The target was a PqqD family protein from Sporolactobacillus.

Target sequence: METYYIRKKDRDTVEVEDEDSLMIIDTDVSTVTRLNGTGSQCWALLKERQSSESLARSLLTEQKQVTGDNELSRLSSDIQIFLDEMVHCGLIENEG

Starting minibinder sequence: SIAEKVREWLTGRKDFSKEERKEILRGIRNSDELKEVVREVVRKIEEEGDLNEYPRLIFFRLQ

Structure prediction before any mutation:
């Protein structure tokens, strides 16, 4: 069973863009989270439910990269770590 | 000033109440000047600072 994630809906947050990166400011946890360009792309996609694999595929398609199974697997694994950390920060929730 | 409060909050030099943090957020949401203060402080910390000294800031690099 694949685990899916989505932005929490009831957060009082402000987003500040800086070139290709993003700062998410959240008063509920009193933190500022800075995402690099890839992280901010994932954050945008997380308006809808996503898995680590669906995010990886979307990112590679958007970057127009031809990817073998090894690159998809590595990106999916890195994205999974990112998703777990974002759940820990309280910015997204899993639906599993 | 609200800009000074933004800097103090980001750098962790002062704790703010929930209501004060909402006011800070509202200011940032509505002011390009305050958004630039946020960019300036975060960029400087990322480039020059020891990130462990700034517990309010969390940096994620993916890839």
């Amino acid at each position: 069973m694949e685990t899916y994630y989505i932005r929490k809906k009831d957060r009082d947050t402000v987003e500040v863009e800086d070139e290709d990166s993003l700062m998410i400011i959240d008063t509920d946890v009193s933190t500022v989270t800075r995402l690099n360009g890839t992280g901010s792309q994932c954050w945008a996609l997380l308006k809808e439910r996503q898995s680590s694999e669906s995010l990886a595929r979307s990112l590679l398609t958007e970057q127009k990269q031809v990817t073998g199974d090894n690159e998809l697997s590595r990106l999916s694994s890195d994205i999974q770590i990112f998703l777990d950390e974002m759940v820990h920060c309280g910015l997204i929730e899993n639906e599993g | 000033s609200i800009a000074e409060k933004v800097r103090e909050w980001l750098t962790g030099r002062k704790d703010f109440s929930k209501e004060e943090r909402k006011e800070i957020l509202r200011g940032i949401r509505n002011s390009d000047e305050l958004k630039e203060v946020v960019r300036e402080v975060v960029r400087k910390i990322e480039e020059e600072g020891d990130l462990n000294e700034y517990p309010r800031l969390i940096f994620f690099r993916l890839q």

All structures and binding changes described here were predicted by computer, not measured in the lab.

Trial 1 introduced V42A+R43M into the binder's third helix, and predicted binding worsened. V42 had rested against target M23 and R34, whereas alanine reached only M23. The uncharged methionine lost the salt bridge from R43 to target D18. Either loss could have been responsible, and the starting design remained the template, the basis for further replacements.

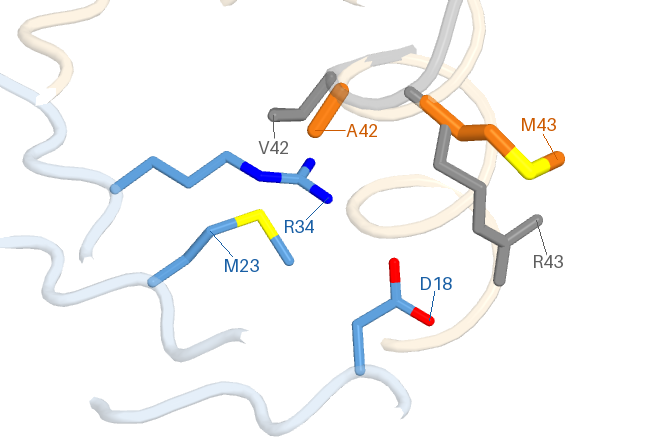
V42A+R43M near target D18, M23 and R34, with old side chains in gray, new ones in orange and target residues in blue. Dashes in these pictures mark polar contacts in a single prediction; only those that persist from model to model count as bonds in the text.

In trial 2, the R21W+K35D variant was predicted to reduce affinity sharply. R21, in the second helix, had hydrogen-bonded to the backbone of target T27, and K35, in the third, had lain against target V16. The variant could not be placed reliably on the target, so its contacts were unknown. Tryptophan's bulk or aspartate's negative charge near the acidic stretch following target V16 may have interfered. The template was kept.

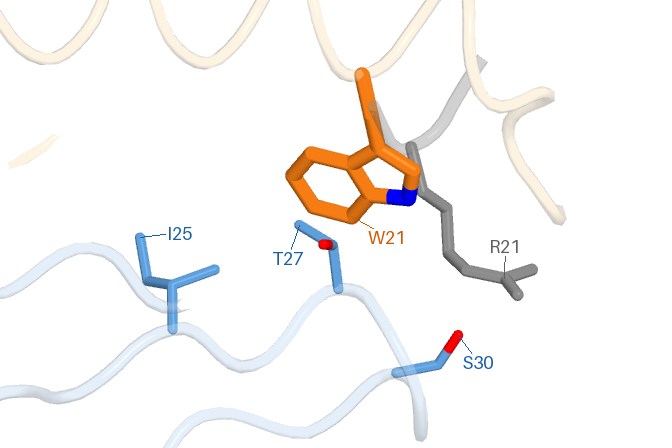
R21W with target I25, T27 and S30.

Trial 3 evaluated R56N+F60H, which proved inconsequential for modelled binding and was not adopted. In the loop before the binder's strand, N56 lost a hydrogen bond to target S30 but kept the backbone bond to V32. Within the strand, H60 gave up phenylalanine's contacts with target T33, M86 and C89, retained L35 and F82, and hydrogen-bonded to E85. That polar bond may have offset the reduced packing.

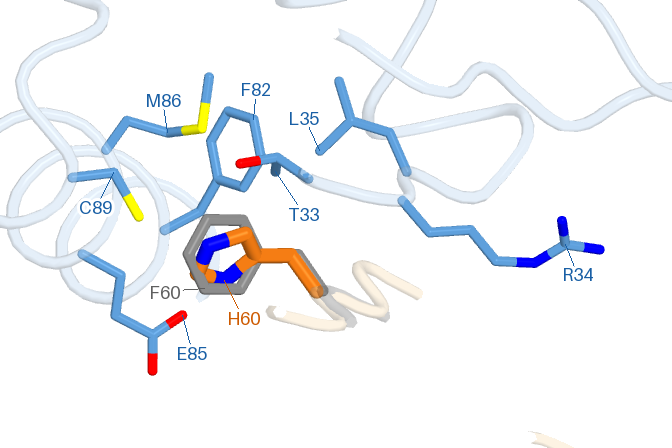
F60H among target T33, L35, F82, E85, M86 and C89.

R21Y+E46D, in trial 4, likely left complex formation unaffected, and the template stood. Y21 exchanged the hydrogen bond to the target's T27 backbone for bonds to the backbone of D26 and S30, so an aromatic ring could be accommodated here. In the third helix, the shorter D46 preserved the salt bridge to target R34.

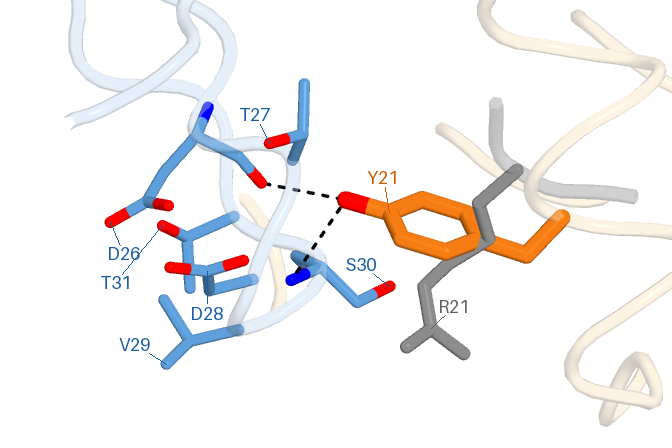
R21Y beside target D26, T27 and S30.

Predicted affinity following I28Q+E46P turned out lower in trial 5, and the pair was discarded. I28, in the second helix, had made a hydrophobic contact with target I25, and E46 had paired with target R34. Neither new residue engaged the target consistently, and proline may also have distorted the third helix. A new salt bridge from binder K22 to target D28 evidently did not compensate.

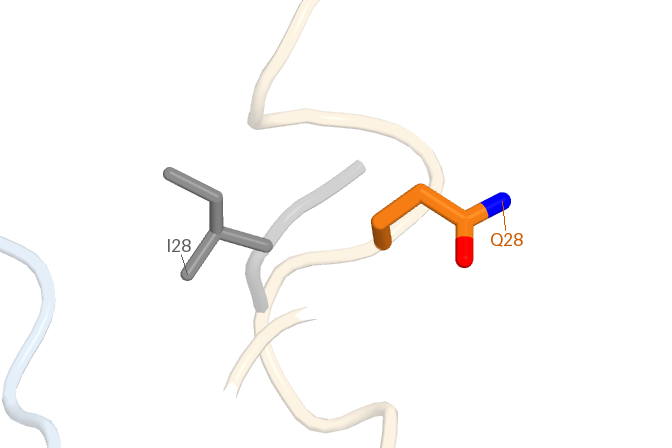
I28Q, with the old binder overlaid on the new pose and no target residue near enough to be drawn.

With R29K+I58T in trial 6, computed binding held steady and the template was unchanged. In the second helix, K29 still touched target V14 but lost arginine's salt bridge to D12 and hydrogen bond to the T13 backbone. T58 lost side-chain contact with target T31 and C89, while its backbone stayed paired with V32 and R34. This strand pairing apparently did not require isoleucine.

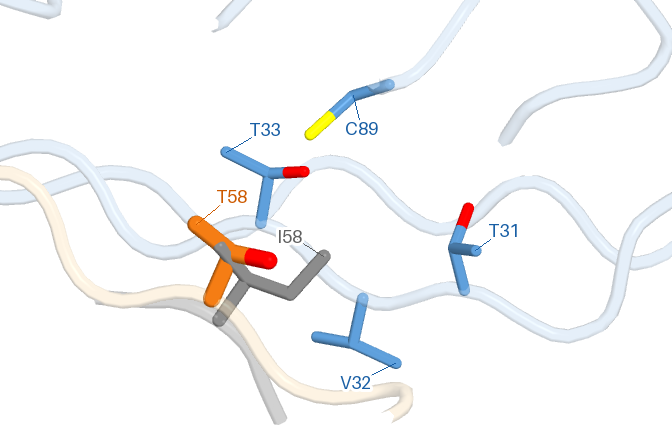
I58T with target T31, V32, T33 and C89.

In trial 7, the R21S+L62A variant was affinity-neutral in the prediction and was not retained. S21 no longer held target T27. L62, in the loop after the strand, had nestled among target T38, G39, D78, I79 and F82, whereas alanine only grazed N36 and T38. The contacts did not explain why losing so much packing cost so little.

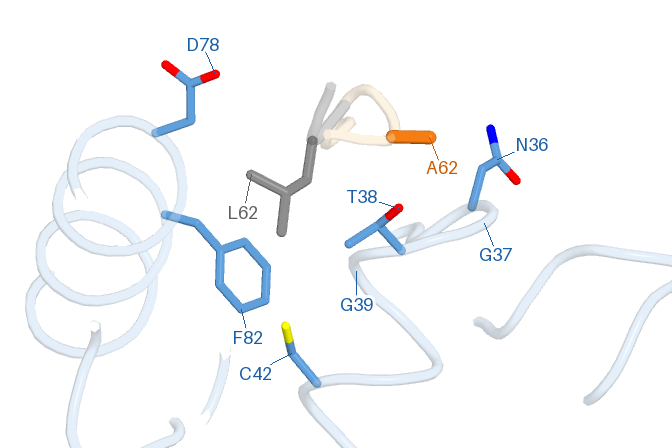
L62A near target N36, T38, G39, D78 and F82.

Trial 8 assessed L10E+E46N, which was predicted to be detrimental and was dropped. L10, in the first helix, had covered target V32. Glutamate, poorly suited to a hydrophobic surface, only brushed I25 and V32, and binder W9 lost V32 as well. The neutral N46 could not form the salt bridge to target R34. The two effects could not be separated.

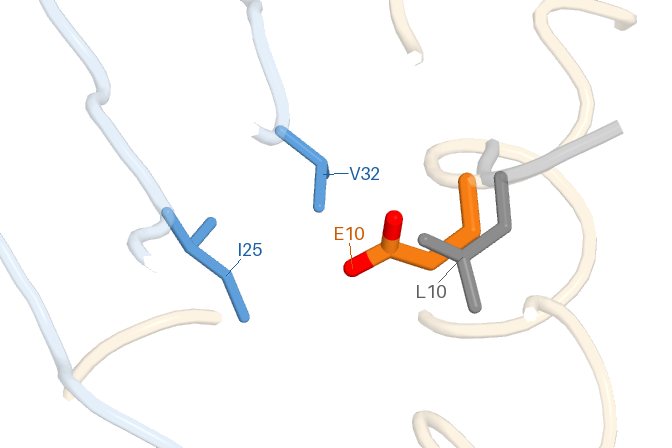
L10E facing target I25 and V32.

E46L+R56V, in trial 9, was expected to leave complex formation essentially as it was, and the template was retained. L46 lost the salt bridge but still lay along target R34. V56 traded the hydrogen bond to target S30 for contact with T31 and kept its backbone bond to V32. Together with the earlier variants, this suggested that position 46 could engage R34 through either charge or packing.

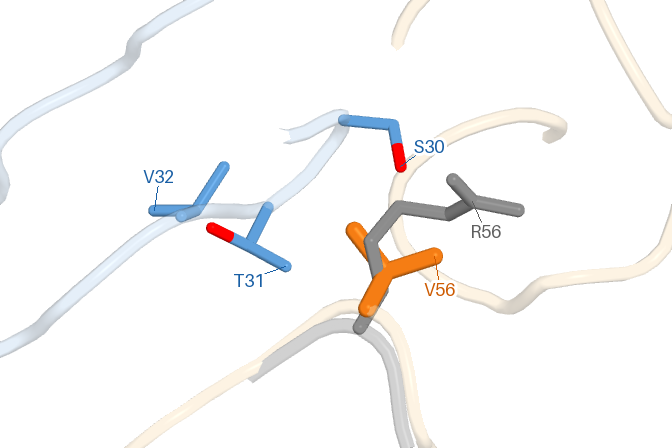
R56V with target S30, T31 and V32.

Predicted affinity after L25A+I58R was higher in trial 10, and this variant became the template. L25, in the second helix, had contacted target D12, V14, I25 and T27, while alanine made only glancing contact with V14 and T27. Nearby, binder W9 shifted from target V32 to T27, and binder I28 from target I25 to V14. R58 preserved the strand pairing and the contact with target C89. The helices may have settled more favorably, or the added positive charge may have suited this acidic target, but neither replacement was tested alone.

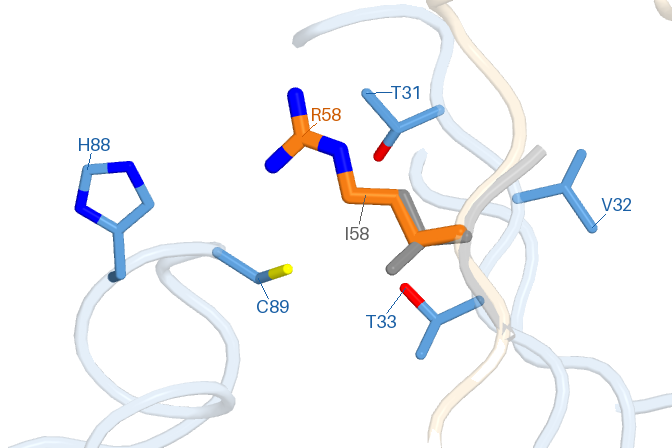
I58R with target T31, V32, T33, H88 and C89.

For A25S+R61Q in trial 11, modelled binding stayed level, and neither replacement was carried forward. The hydroxyl of S25 added a hydrogen bond to target T27. Just after the strand, Q61 sat more closely against target N36 than arginine had. These small polar contacts may have gained little over contact with water.

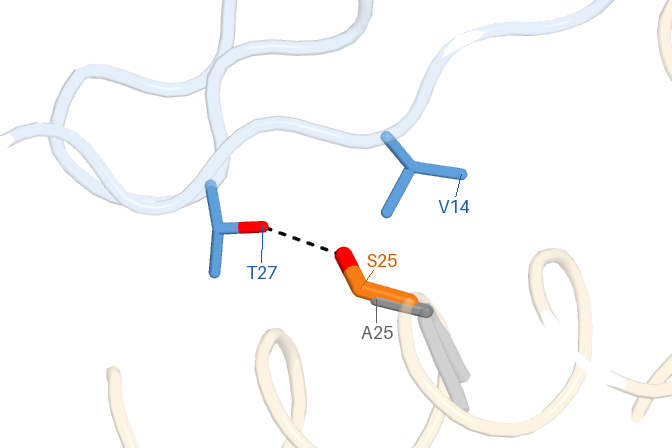
A25S beside target V14 and T27.

In trial 12, the R58K+R61F variant was computed to be affinity-neutral, leaving the template in place. K58 kept the positive charge and the backbone bonds to target V32 and R34 but lost contact with C89, which therefore seemed dispensable. F61 leaned on target N36, as glutamine had, again without evident benefit.

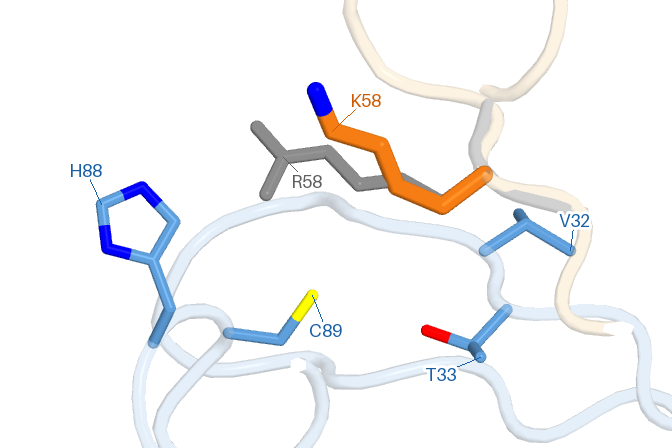
R58K with target V32, T33, H88 and C89.

Trial 13 tested A25Y+L62E, which made no clear difference to predicted binding and was set aside. Y25 reached target I25 and T27 and hydrogen-bonded to S30, while binder R21 lost its bonds to the target backbone. E62 gave up leucine's contacts with target D78, I79 and F82 but hydrogen-bonded to the backbone of N36 and G39. Gains and losses may have balanced, and position 25 evidently had room for a large residue.

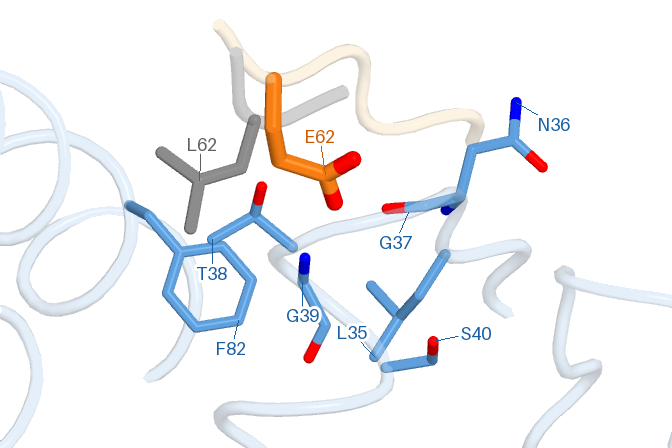
L62E near target N36, T38, G39 and F82.

V38I+R39N, in trial 14, was predicted to disfavor complex formation strongly and was rejected. In the third helix, V38 had fitted against target V16, M23 and I25, but the larger isoleucine touched only M23. R39 had stretched across target V16, D18 and M23 and hydrogen-bonded to the E17 backbone. The short, neutral asparagine bonded to D18 and R34 instead. Both residues lost V16, suggesting that the helix no longer sat properly on this part of the target's sheet.

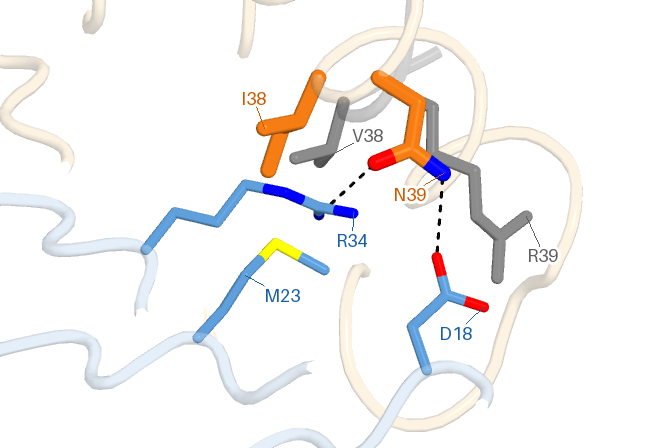
V38I+R39N near target D18, M23 and R34, with the old binder overlaid on the new pose.

Computed affinity following F59D+F60I rose in trial 15, and the variant became the template. Both positions lay in the binder's strand. D59 kept phenylalanine's contact with target R34 and added a salt bridge to it. I60 maintained packing against target T33, L35, F82, E85 and M86, though it lost C89 and the backbone bond to N36. The new charge pair or a better fit of the branched, strand-favoring isoleucine could have accounted for the gain.

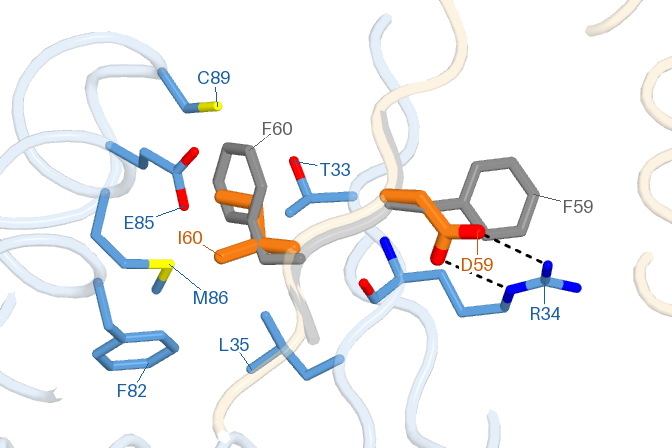
F59D+F60I with target T33, R34, L35, F82, E85 and M86.

With D59R+R61N in trial 16, predicted binding improved, and both replacements entered the template. R59 removed the salt bridge and placed a positive charge close to target R34, which would ordinarily be unfavorable. N61 touched target N36, as R61 had in the preceding template, and binder R58 gained contact with target T31. These contacts did not readily explain the improvement, but they indicated that an acidic residue at position 59 was not essential.

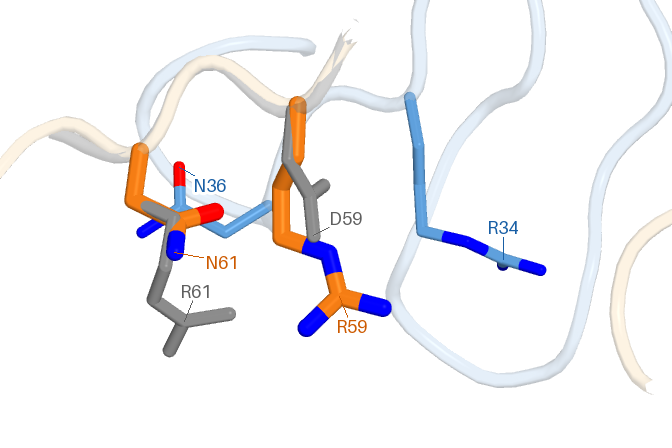
D59R+R61N beside target R34 and N36.

In trial 17, the I60M+L62E variant was predicted to reduce affinity and was not kept. M60 reached target L35 and C89 but lost F82. E62 retained only its backbone bond to target N36, without the extra contacts it had made in trial 13, and binder N61 lost its contact with N36. Since L62E had been tolerated alongside F60, the decline may have reflected methionine's fit or the loss of target F82 by both positions at once.

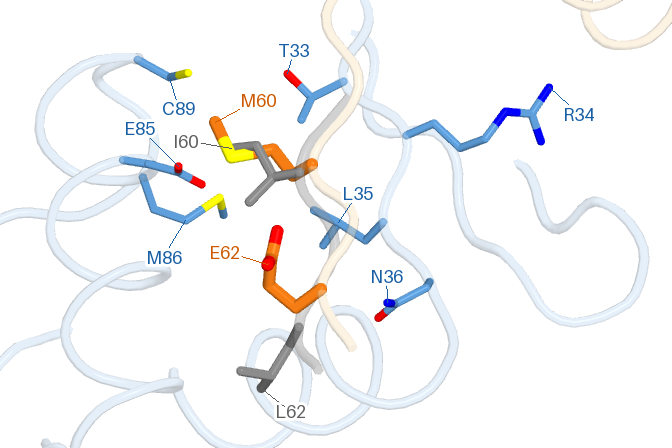
I60M+L62E with target T33, L35, N36, E85, M86 and C89.

The best design was the template from trial 16, carrying L25A+I58R+F59R+F60I+R61N. Its interface was modelled with confidence, and its predicted binding was far better than that of the starting design.

Final sequence: SIAEKVREWLTGRKDFSKEERKEIARGIRNSDELKEVVREVVRKIEEEGDLNEYPRLRRINLQ

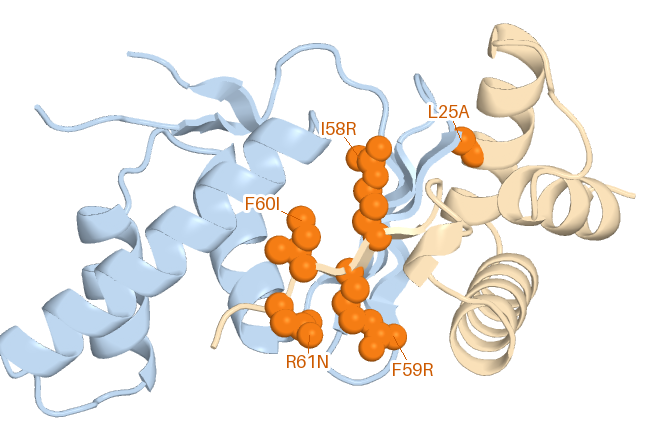
The final complex, with the target in pale blue, the binder in pale orange and side chains that differ from the start as orange spheres.

Overall, the predictions favored a binder strand paired through its backbone with target V32 and R34, with helices covering the adjacent sheet. On the strand, the preferred combination had arginine at 58 and 59, isoleucine at 60 against target T33, F82, E85 and M86, and asparagine at 61. Leucine at 62 also covered target F82, although it was replaceable while F60 was present. In the third helix, the predictions favored a compact hydrophobic V38 on target V16, M23 and I25, valine at 42 against M23, and long, positive R39 and R43 near D18. Position 46 suited an acidic residue or leucine facing target R34. Hydrophobic residues at 10 and 28 were also favored, whereas 21, 25 and 56 accepted varied side chains.

The combinations most strongly disfavored were R21W+K35D and V38I+R39N. The predictions also argued against V42A+R43M, against polar residues at 10 or 28 combined with loss of the position 46 contact, and against withdrawing both 60 and 62 from target F82. Because every trial changed two residues, these preferences applied more firmly to the pairs than to any single replacement.